Minibinder design against a Pseudomonadota transcriptional regulator

The target is a DNA-binding transcriptional regulator from Pseudomonadota, possibly a single domain of it.

Target sequence: MRLTDFSDYSLRVLLYAAARDGQLITIEETSKVYGISRAHLMKVANQLTRAGFLRAVRGRSGGLTLAKTPAQIRLGDVLRTTEPDFALVECFRSDNRCLITPRCRLRGALKEALAAFAGTLDRYTLADLLLRPEDFGIQPAA

The starting binder has 63 residues: MNEFLDFLNEKDKEKFLEALKERYGDEDIGFEDLSEGEFYDVFFMALSPDEIDEYFDLVEENQ

Computed backbone of the complex, before any changes:
């Protein structure tokens, strides 16, 4: 099974923001930390802000920060935001051309597996996975 | 040069420049002084997520 790069990058951005413990992060800085393109991070950060996981703070030394505490961010909720249709196979798409979909036990089994995957992530919050700034190569605040 | 800059309307350019000067505390700073990442960082401070998405659509439509 494969999550999209968008979901992977979204989780990475949230982990980095959480590790900064309320200190603001930037697109420029996050791109350097992960080696992810600034354009990809722009799209990721915008979607996370729209979904209420990040917020933008204006002003001198402005940036992005978590909009919820790490304990309020379930990994399953992030995945549902970033993987809206969980397109593992063609028959899950709205334009399903699979001739056997109505009677297909395979589709049912795959939906059960997807639900179990999401359910596992629902047992974890960002707080359960916290890293320290030094795990990203950053000096901790004094 | 950031491709979003070509699509900013005059109202949104004013919002961007205000946010830019506020962020860096420099009344003489302009678009040409920013890296790509710094441009995006100011973009988040100046515009809402919906406004930003509209510019994503404009850029994609004109590529």
């Amino acid at each position: 099974m494969r999550l999209t790069d968008f979901s992977d990058y979204s989780l990475r951005v949230l982990l980095y923001a959480a590790a900064r413990d309320g200190q603001l992060i930037t697109i420029e800085e996050t791109s350097k930390v992960y080696g992810i393109s600034r354009a990809h991070l722009m799209k990721v950060a915008n979607q996370l802000t729209r979904a209420g996981f990040l917020r933008a703070v204006r002003g001198r030394s402005g940036g992005l920060t978590l909009a919820k505490t790490p304990a309020q961010i379930r990994l399953g909720d992030v995945l549902r935001t970033t993987e809206p249709d969980f397109a593992l196979v063609e028959c899950f798409r709205s334009d399903n051309r699979c001739l056997i979909t109505p009677r297909c036990r395979l589709r049912g089994a795959l939906k059960e597996a997807l639900a179990a995957f999401a359910g596992t992530l629902d047992r974890y919050t960002l707080a359960d996975l916290l890293l320290r700034p030094e795990d990203f190569g950053i000096q901790p605040a004094a | 040069m950031n491709e979003f800059l070509d699509f900013l309307n005059e109202k949104d350019k004013e919002k961007f420049l205000e946010a830019l000067k506020e962020r860096y505390g420099d009344e003489d700073i302009g678009f040409e002084d920013l890296s790509e990442g710094e441009f995006y960082d100011v973009f988040f401070m100046a515009l809402s997520p919906d406004e930003i998405d509209e510019y994503f659509d404009l850029v994609e439509e004109n590529q």

The site spans a helical face of the target, from R38 to R50, a neighboring patch at T26 to E28, and the strands and loop from A56 to L64. Hydrophobic side chains lie among several basic ones. All structures and binding outcomes here are computed, and none has been tested experimentally. Each round mutates the parent sequence, the best design up to that point.

Round 1. Here the binder carries Y to D at position 24, and is predicted to outperform the parent sequence. In helix 2, Y24 only grazes target R60, and D24 has no steady partner. Elsewhere, binder F4 gains target M42 and binder M45 gains target A56 and G63, while other contacts lapse. Any benefit seems indirect. D24 is carried forward.

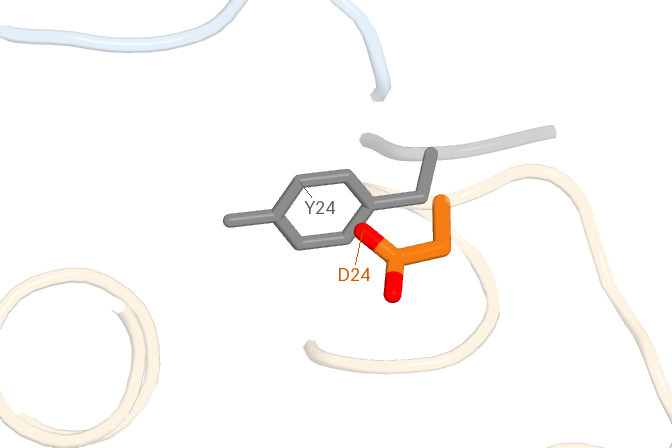
Y to D at position 24, with the old side chain gray and the new one orange; target residues, blue in these close-ups, are too distant to appear. These views use one predicted model apiece and draw its polar contacts as dashes; a bond that most other predictions lack is treated as absent in the text.

Round 2. The variant with R to L at position 23 is expected to bind much less avidly than the parent sequence. Leucine rests against target R60, which arginine only brushes. However, binder E22 loses its backbone hydrogen bond with that residue, and binder M45 leaves target A56 and L64. These losses may outweigh the new packing.

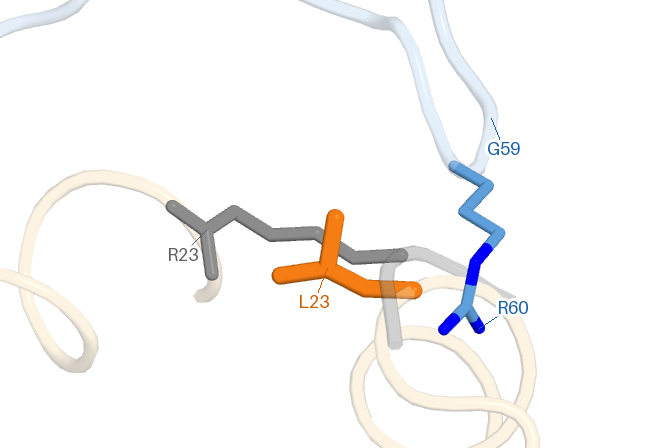
R to L at position 23, beside target G59 and R60.

Round 3. If G to S at position 25, Y to W at 40, D to S at 50 and E to Q at 60 are tested together, they should come out far behind the parent sequence. No reliable binding pose emerges. The set removes the acids that pair with target R50 and K43 and enlarges the ring lying on target R38, A39 and M42, so no single cause stands out.

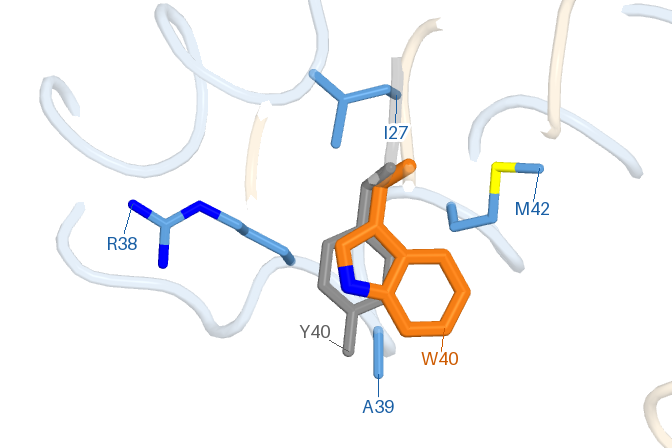
Y to W at position 40, with target I27, R38, A39 and M42.

Round 4. With F to L at position 4, the binder is predicted to underperform the parent sequence. The phenylalanine in helix 1 packs against target M42, while leucine hardly reaches it, and binder F56 also loses target A39. The larger ring probably helps enclose the methionine.

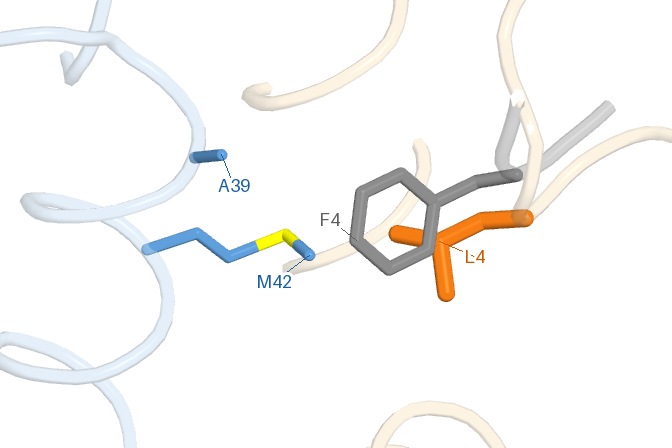
F to L at position 4, near target A39 and M42.

Round 5. The variant with P to H at position 49 is predicted to bind more avidly than the parent sequence. At the start of helix 4, proline makes backbone hydrogen bonds to target N46 and R50. Histidine keeps these, adds hydrogen bonds to target N46 and T49, and packs against target T49 and R50. A ring that can both pack and hydrogen-bond plausibly suits this polar patch. H49 is kept.

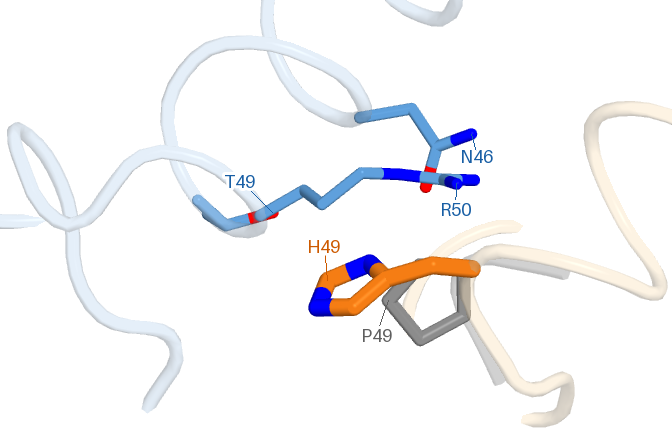
P to H at position 49, with target N46, T49 and R50.

Round 6. If Y to Q at position 40 is tested, it should fall far behind the parent sequence. The tyrosine in helix 3 covers target R38, A39 and M42, and with glutamine the model cannot place the binder with confidence. A flexible amide is probably a poor substitute for that broad packing surface.

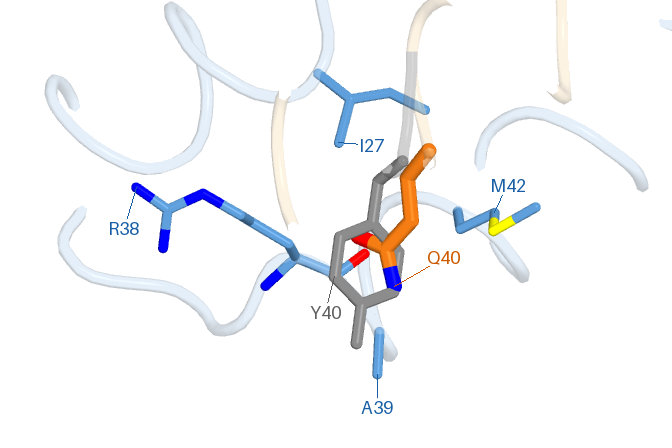
Y to Q at position 40, with target I27, R38, A39 and M42.

Round 7. Here the binder carries G to D at position 25, D to N at 50, F to Q at 56 and E to P at 60, and is predicted to underperform the parent sequence badly. Binder D25 gains a salt bridge to target R60. However, the bridge to target R50 becomes a hydrogen bond, the bridge to target K43 disappears, and binder Q56 no longer reaches target A39. Proline may also distort helix 4.

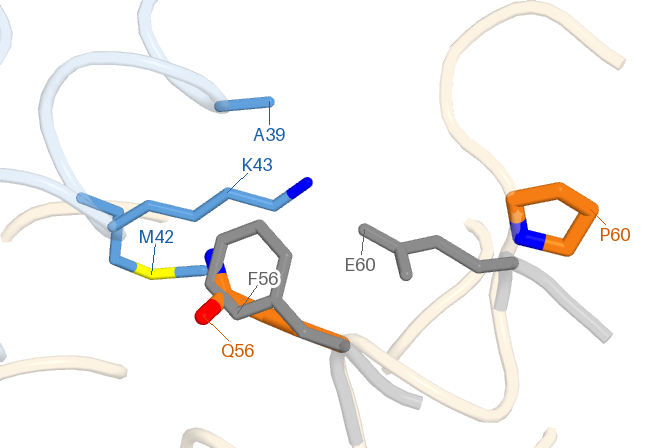
F to Q at position 56 and E to P at 60, with target A39, M42 and K43.

Round 8. The variant with E to A at position 22, G to Q at 37, D to N at 41 and F to L at 43 is expected to bind far less avidly than the parent sequence. Its pose is uncertain. In the parent, E22 pairs with target R58, F43 touches target M42, and D41 hydrogen-bonds to the backbone of target I27 and E28. Carboxylates accept such bonds well, but the role of D41 is not isolated.

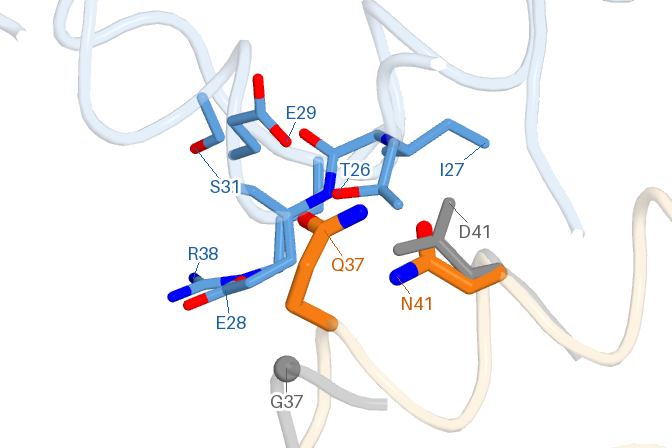
D to N at position 41 and G to Q at 37, laid onto the parent's pose near target T26, I27, E28 and R38.

Round 9. If R to L at position 23, D to Y at 24, Y to F at 40 and M to Y at 45 are combined, they should finish far behind the parent sequence. No dependable pose is found. The first two repeat an unfavorable mutation and undo a favorable one. That obscures the effect of dropping the hydroxyl of binder Y40, or of putting a ring where binder M45 meets target A56, V57 and G63.

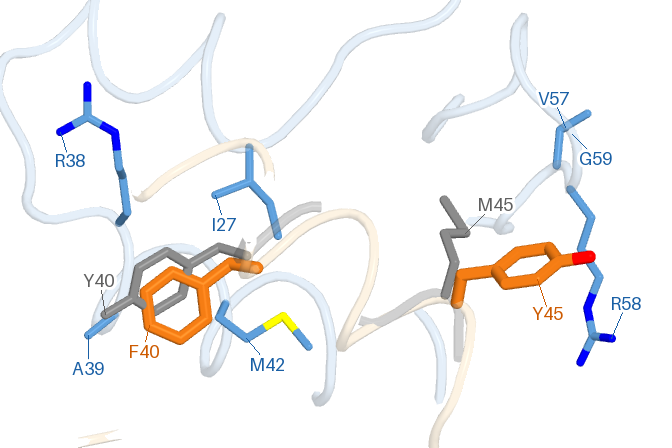
Y to F at position 40 and M to Y at 45, with target R38, M42, V57 and R58.

Round 10. With D to L at position 53, the binder is predicted to roughly match the parent sequence. Aspartate hydrogen-bonds to target N46 and forms a salt bridge with target R50, whereas leucine only skims both. Those bonds appear dispensable, perhaps because binder H49 and D50 engage the same residues. The parent is unchanged.

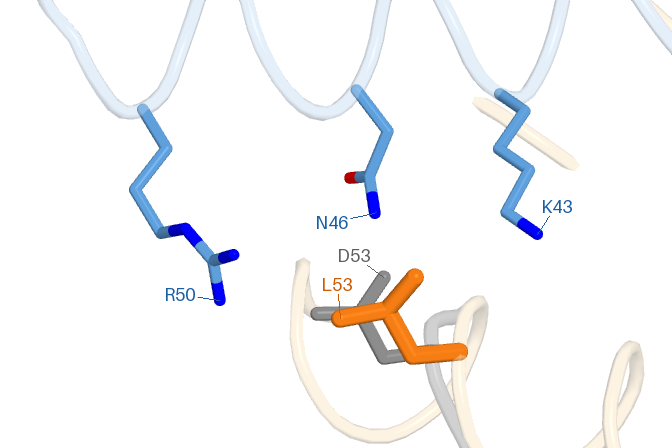
D to L at position 53, with target K43, N46 and R50.

Round 11. The variant with F to M at position 56 is predicted to bind less avidly than the parent sequence. Methionine keeps target M42 and K43 but loses A39. Binder I52 picks up target M42, apparently without compensating. A flat, rigid ring may cover this surface better than a flexible chain.

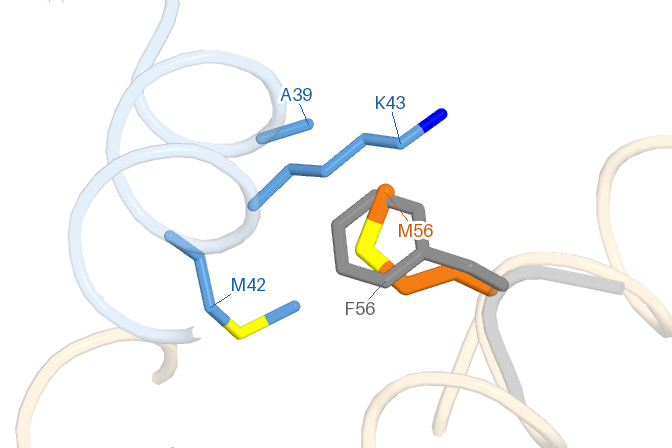
F to M at position 56, with target A39, M42 and K43.

Round 12. If D to Y at position 12, Y to L at 40, M to F at 45 and H to D at 49 are tested together, they should trail the parent sequence by a wide margin. The binder has no convincing placement. In the parent, D12 has no steady partner, but the other mutations alter residues that pack on target M42, A56 and T49 all at once.

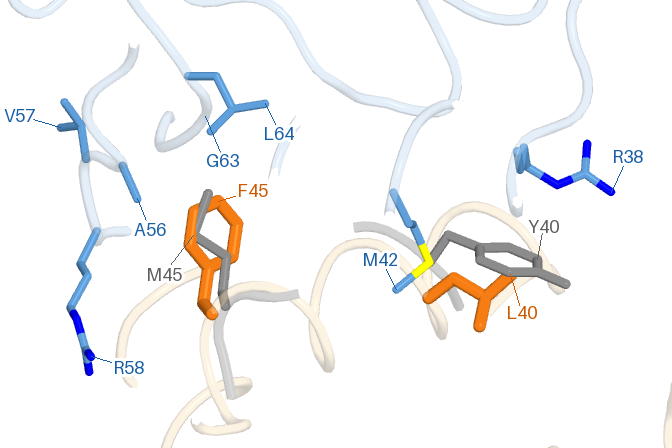
M to F at position 45 and Y to L at 40, with target R38, M42, A56 and G63.

Round 13. Here the binder carries G to K at position 25, F to Y at 44, I to L at 52 and F to M at 56, and is predicted to underperform the parent sequence heavily. Binder Y44 keeps most of the phenylalanine's packing and hydrogen-bonds to target T49 and the backbone of A45. However, binder E22 loses its salt bridge to target R58, and binder D41 sits near the like charge of target E28. Burying a hydroxyl may be costly, though M56 is already unfavorable alone.

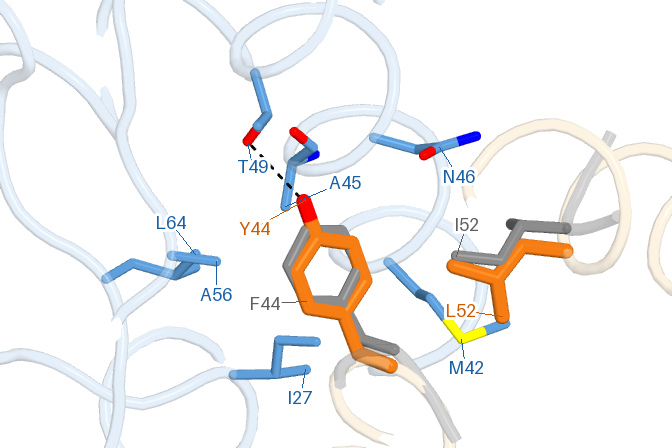
F to Y at position 44 and I to L at 52, with target I27, M42, A45, N46 and T49.

Round 14. The variant with E to A at position 22, Y to W at 40, F to Y at 44 and A to Q at 46 is expected to bind much less avidly than the parent sequence. Its pose is unresolved. It alters two aromatics that pack on target M42 and removes the acid facing target R58, and any of these could contribute.

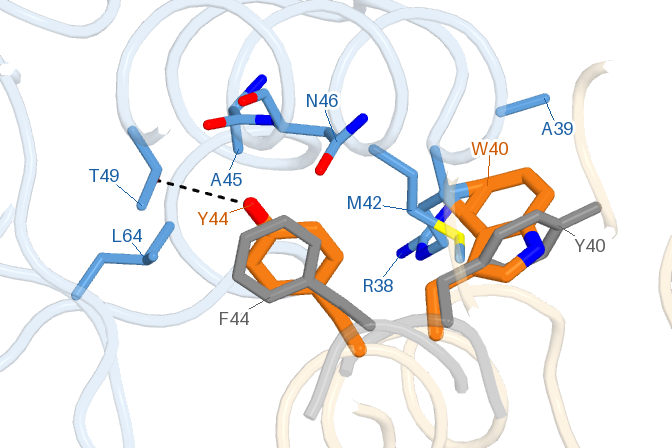
F to Y at position 44 and Y to W at 40, with target R38, M42, A45 and N46.

Round 15. If G to P at position 37, F to N at 43, A to V at 46 and E to Y at 60 are combined, they should land far behind the parent sequence. The model offers no trustworthy pose. The set removes a ring from target M42 and an acid from target K43, while proline may strain helix 3 near target E28 and R38.

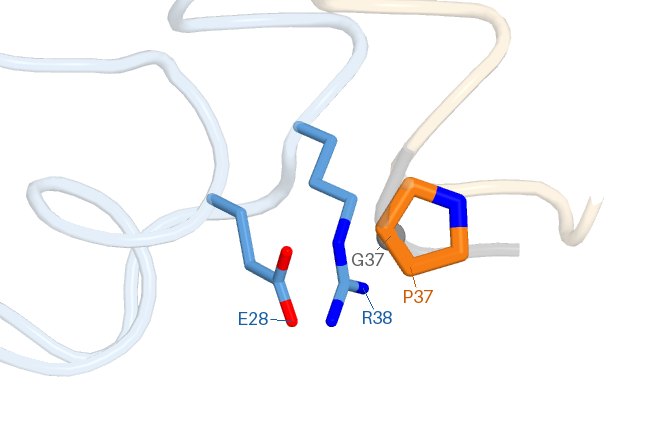
G to P at position 37, near target E28 and R38.

Round 16. With E to K at position 18, D to R at 24, D to L at 53 and V to I at 59, the binder is predicted to outperform the parent sequence. Positions 18 and 59 have no steady target contact before or after, position 24 still grazes target R60, and L53 gives up the polar bonds to target N46 and R50, as in round 10. The contacts do not explain the gain. All four mutations are carried forward.

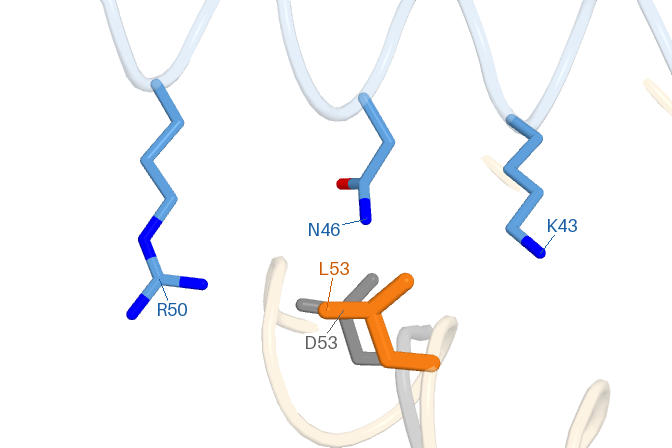
D to L at position 53, near target K43, N46 and R50.

Round 17. The variant with R to Y at position 23, Y to I at 40, A to Y at 46 and D to F at 50 is predicted to bind far less avidly than the parent sequence. No pose is well supported. It loses both the ring over target R38, A39 and M42 and the acid paired with target R50, and the added aromatics may crowd the interface.

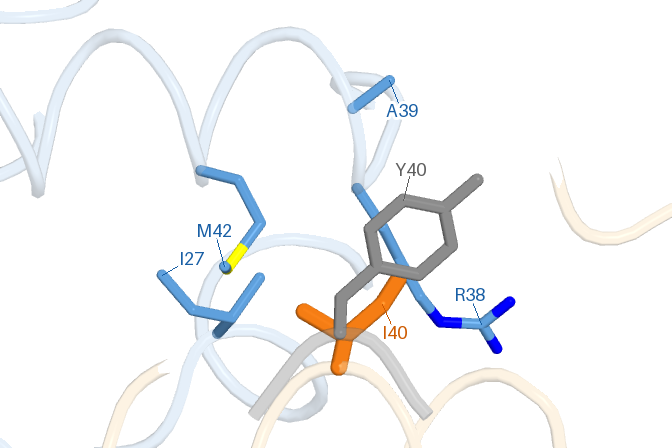
Y to I at position 40, with target I27, R38, A39 and M42.

Round 18. If G to Q at position 25, G to V at 37, Y to W at 40 and F to M at 56 are tested together, they should come out far behind the parent sequence. Binder Q25 and V37 add packing on target R60 and E28, and binder W40 and M56 keep their predecessors' partners. Binder H49 loses its hydrogen bond to target T49, but the contacts hardly explain so large a drop.

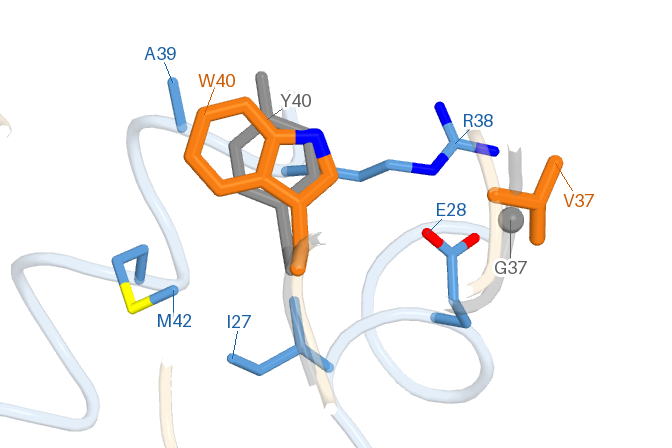
Y to W at position 40 and G to V at 37, with target E28, R38, A39 and M42.

Round 19. Here the binder carries F to L at position 44, and is predicted to underperform the parent sequence. Leucine retains target I27, A45, N46 and L64 but misses M42 and T49. It probably underfills the space that phenylalanine spans.

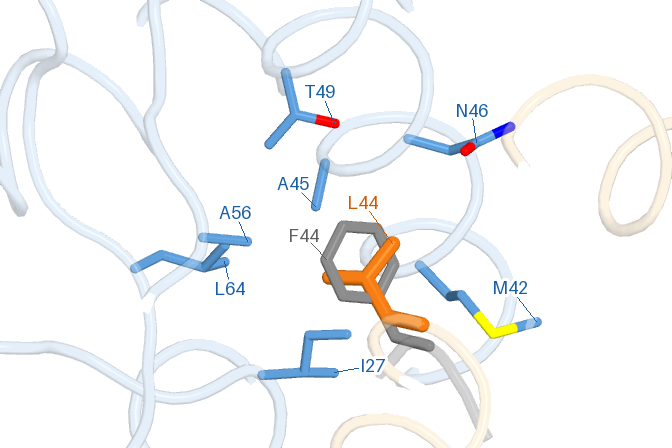
F to L at position 44, with target I27, M42, A45, N46, T49 and L64.

The best design is that of round 16, which differs from the start at K18, R24, H49, L53 and I59. It has a confidently modeled interface and is predicted to bind far better than the starting binder.

Final sequence: MNEFLDFLNEKDKEKFLKALKERRGDEDIGFEDLSEGEFYDVFFMALSHDEILEYFDLIEENQ

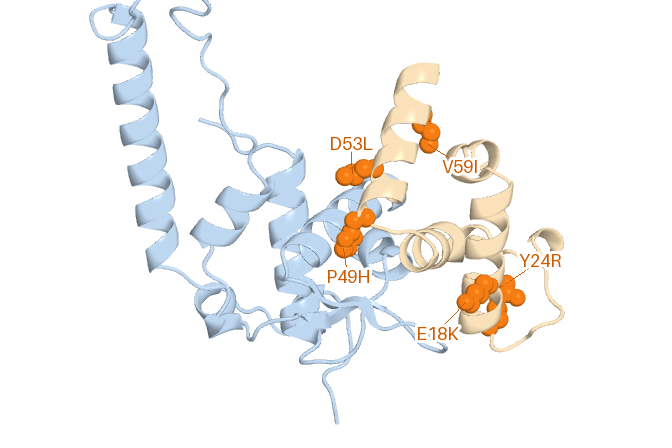
The final complex, with the target pale blue, the binder pale orange and the side chains that differ from the start as orange spheres.

The predictions favor aromatic rings around target M42. Binder F4, Y40, F44 and F56 each fare better than the non-aromatic replacement tried alone, and binder F43 joins the same cluster. The predictions also favor histidine over proline at binder position 49, where it packs and hydrogen-bonds against target N46 and T49.

Around this core, the modeled interface uses binder D41 on the backbone of target I27 and E28, binder M45 on target A56 and G63, and the acids E22 and D50 opposite target R58 and R50. These positions change only in combinations, so their individual importance is less certain. Binder position 53 needs no acid, and position 24 accommodates either charge.

The predictions argue against shrinking the core rings, placing leucine at binder position 23, or replacing several interface residues at once. They also suggest that a new contact at the rim is unlikely to make up for disturbing the core.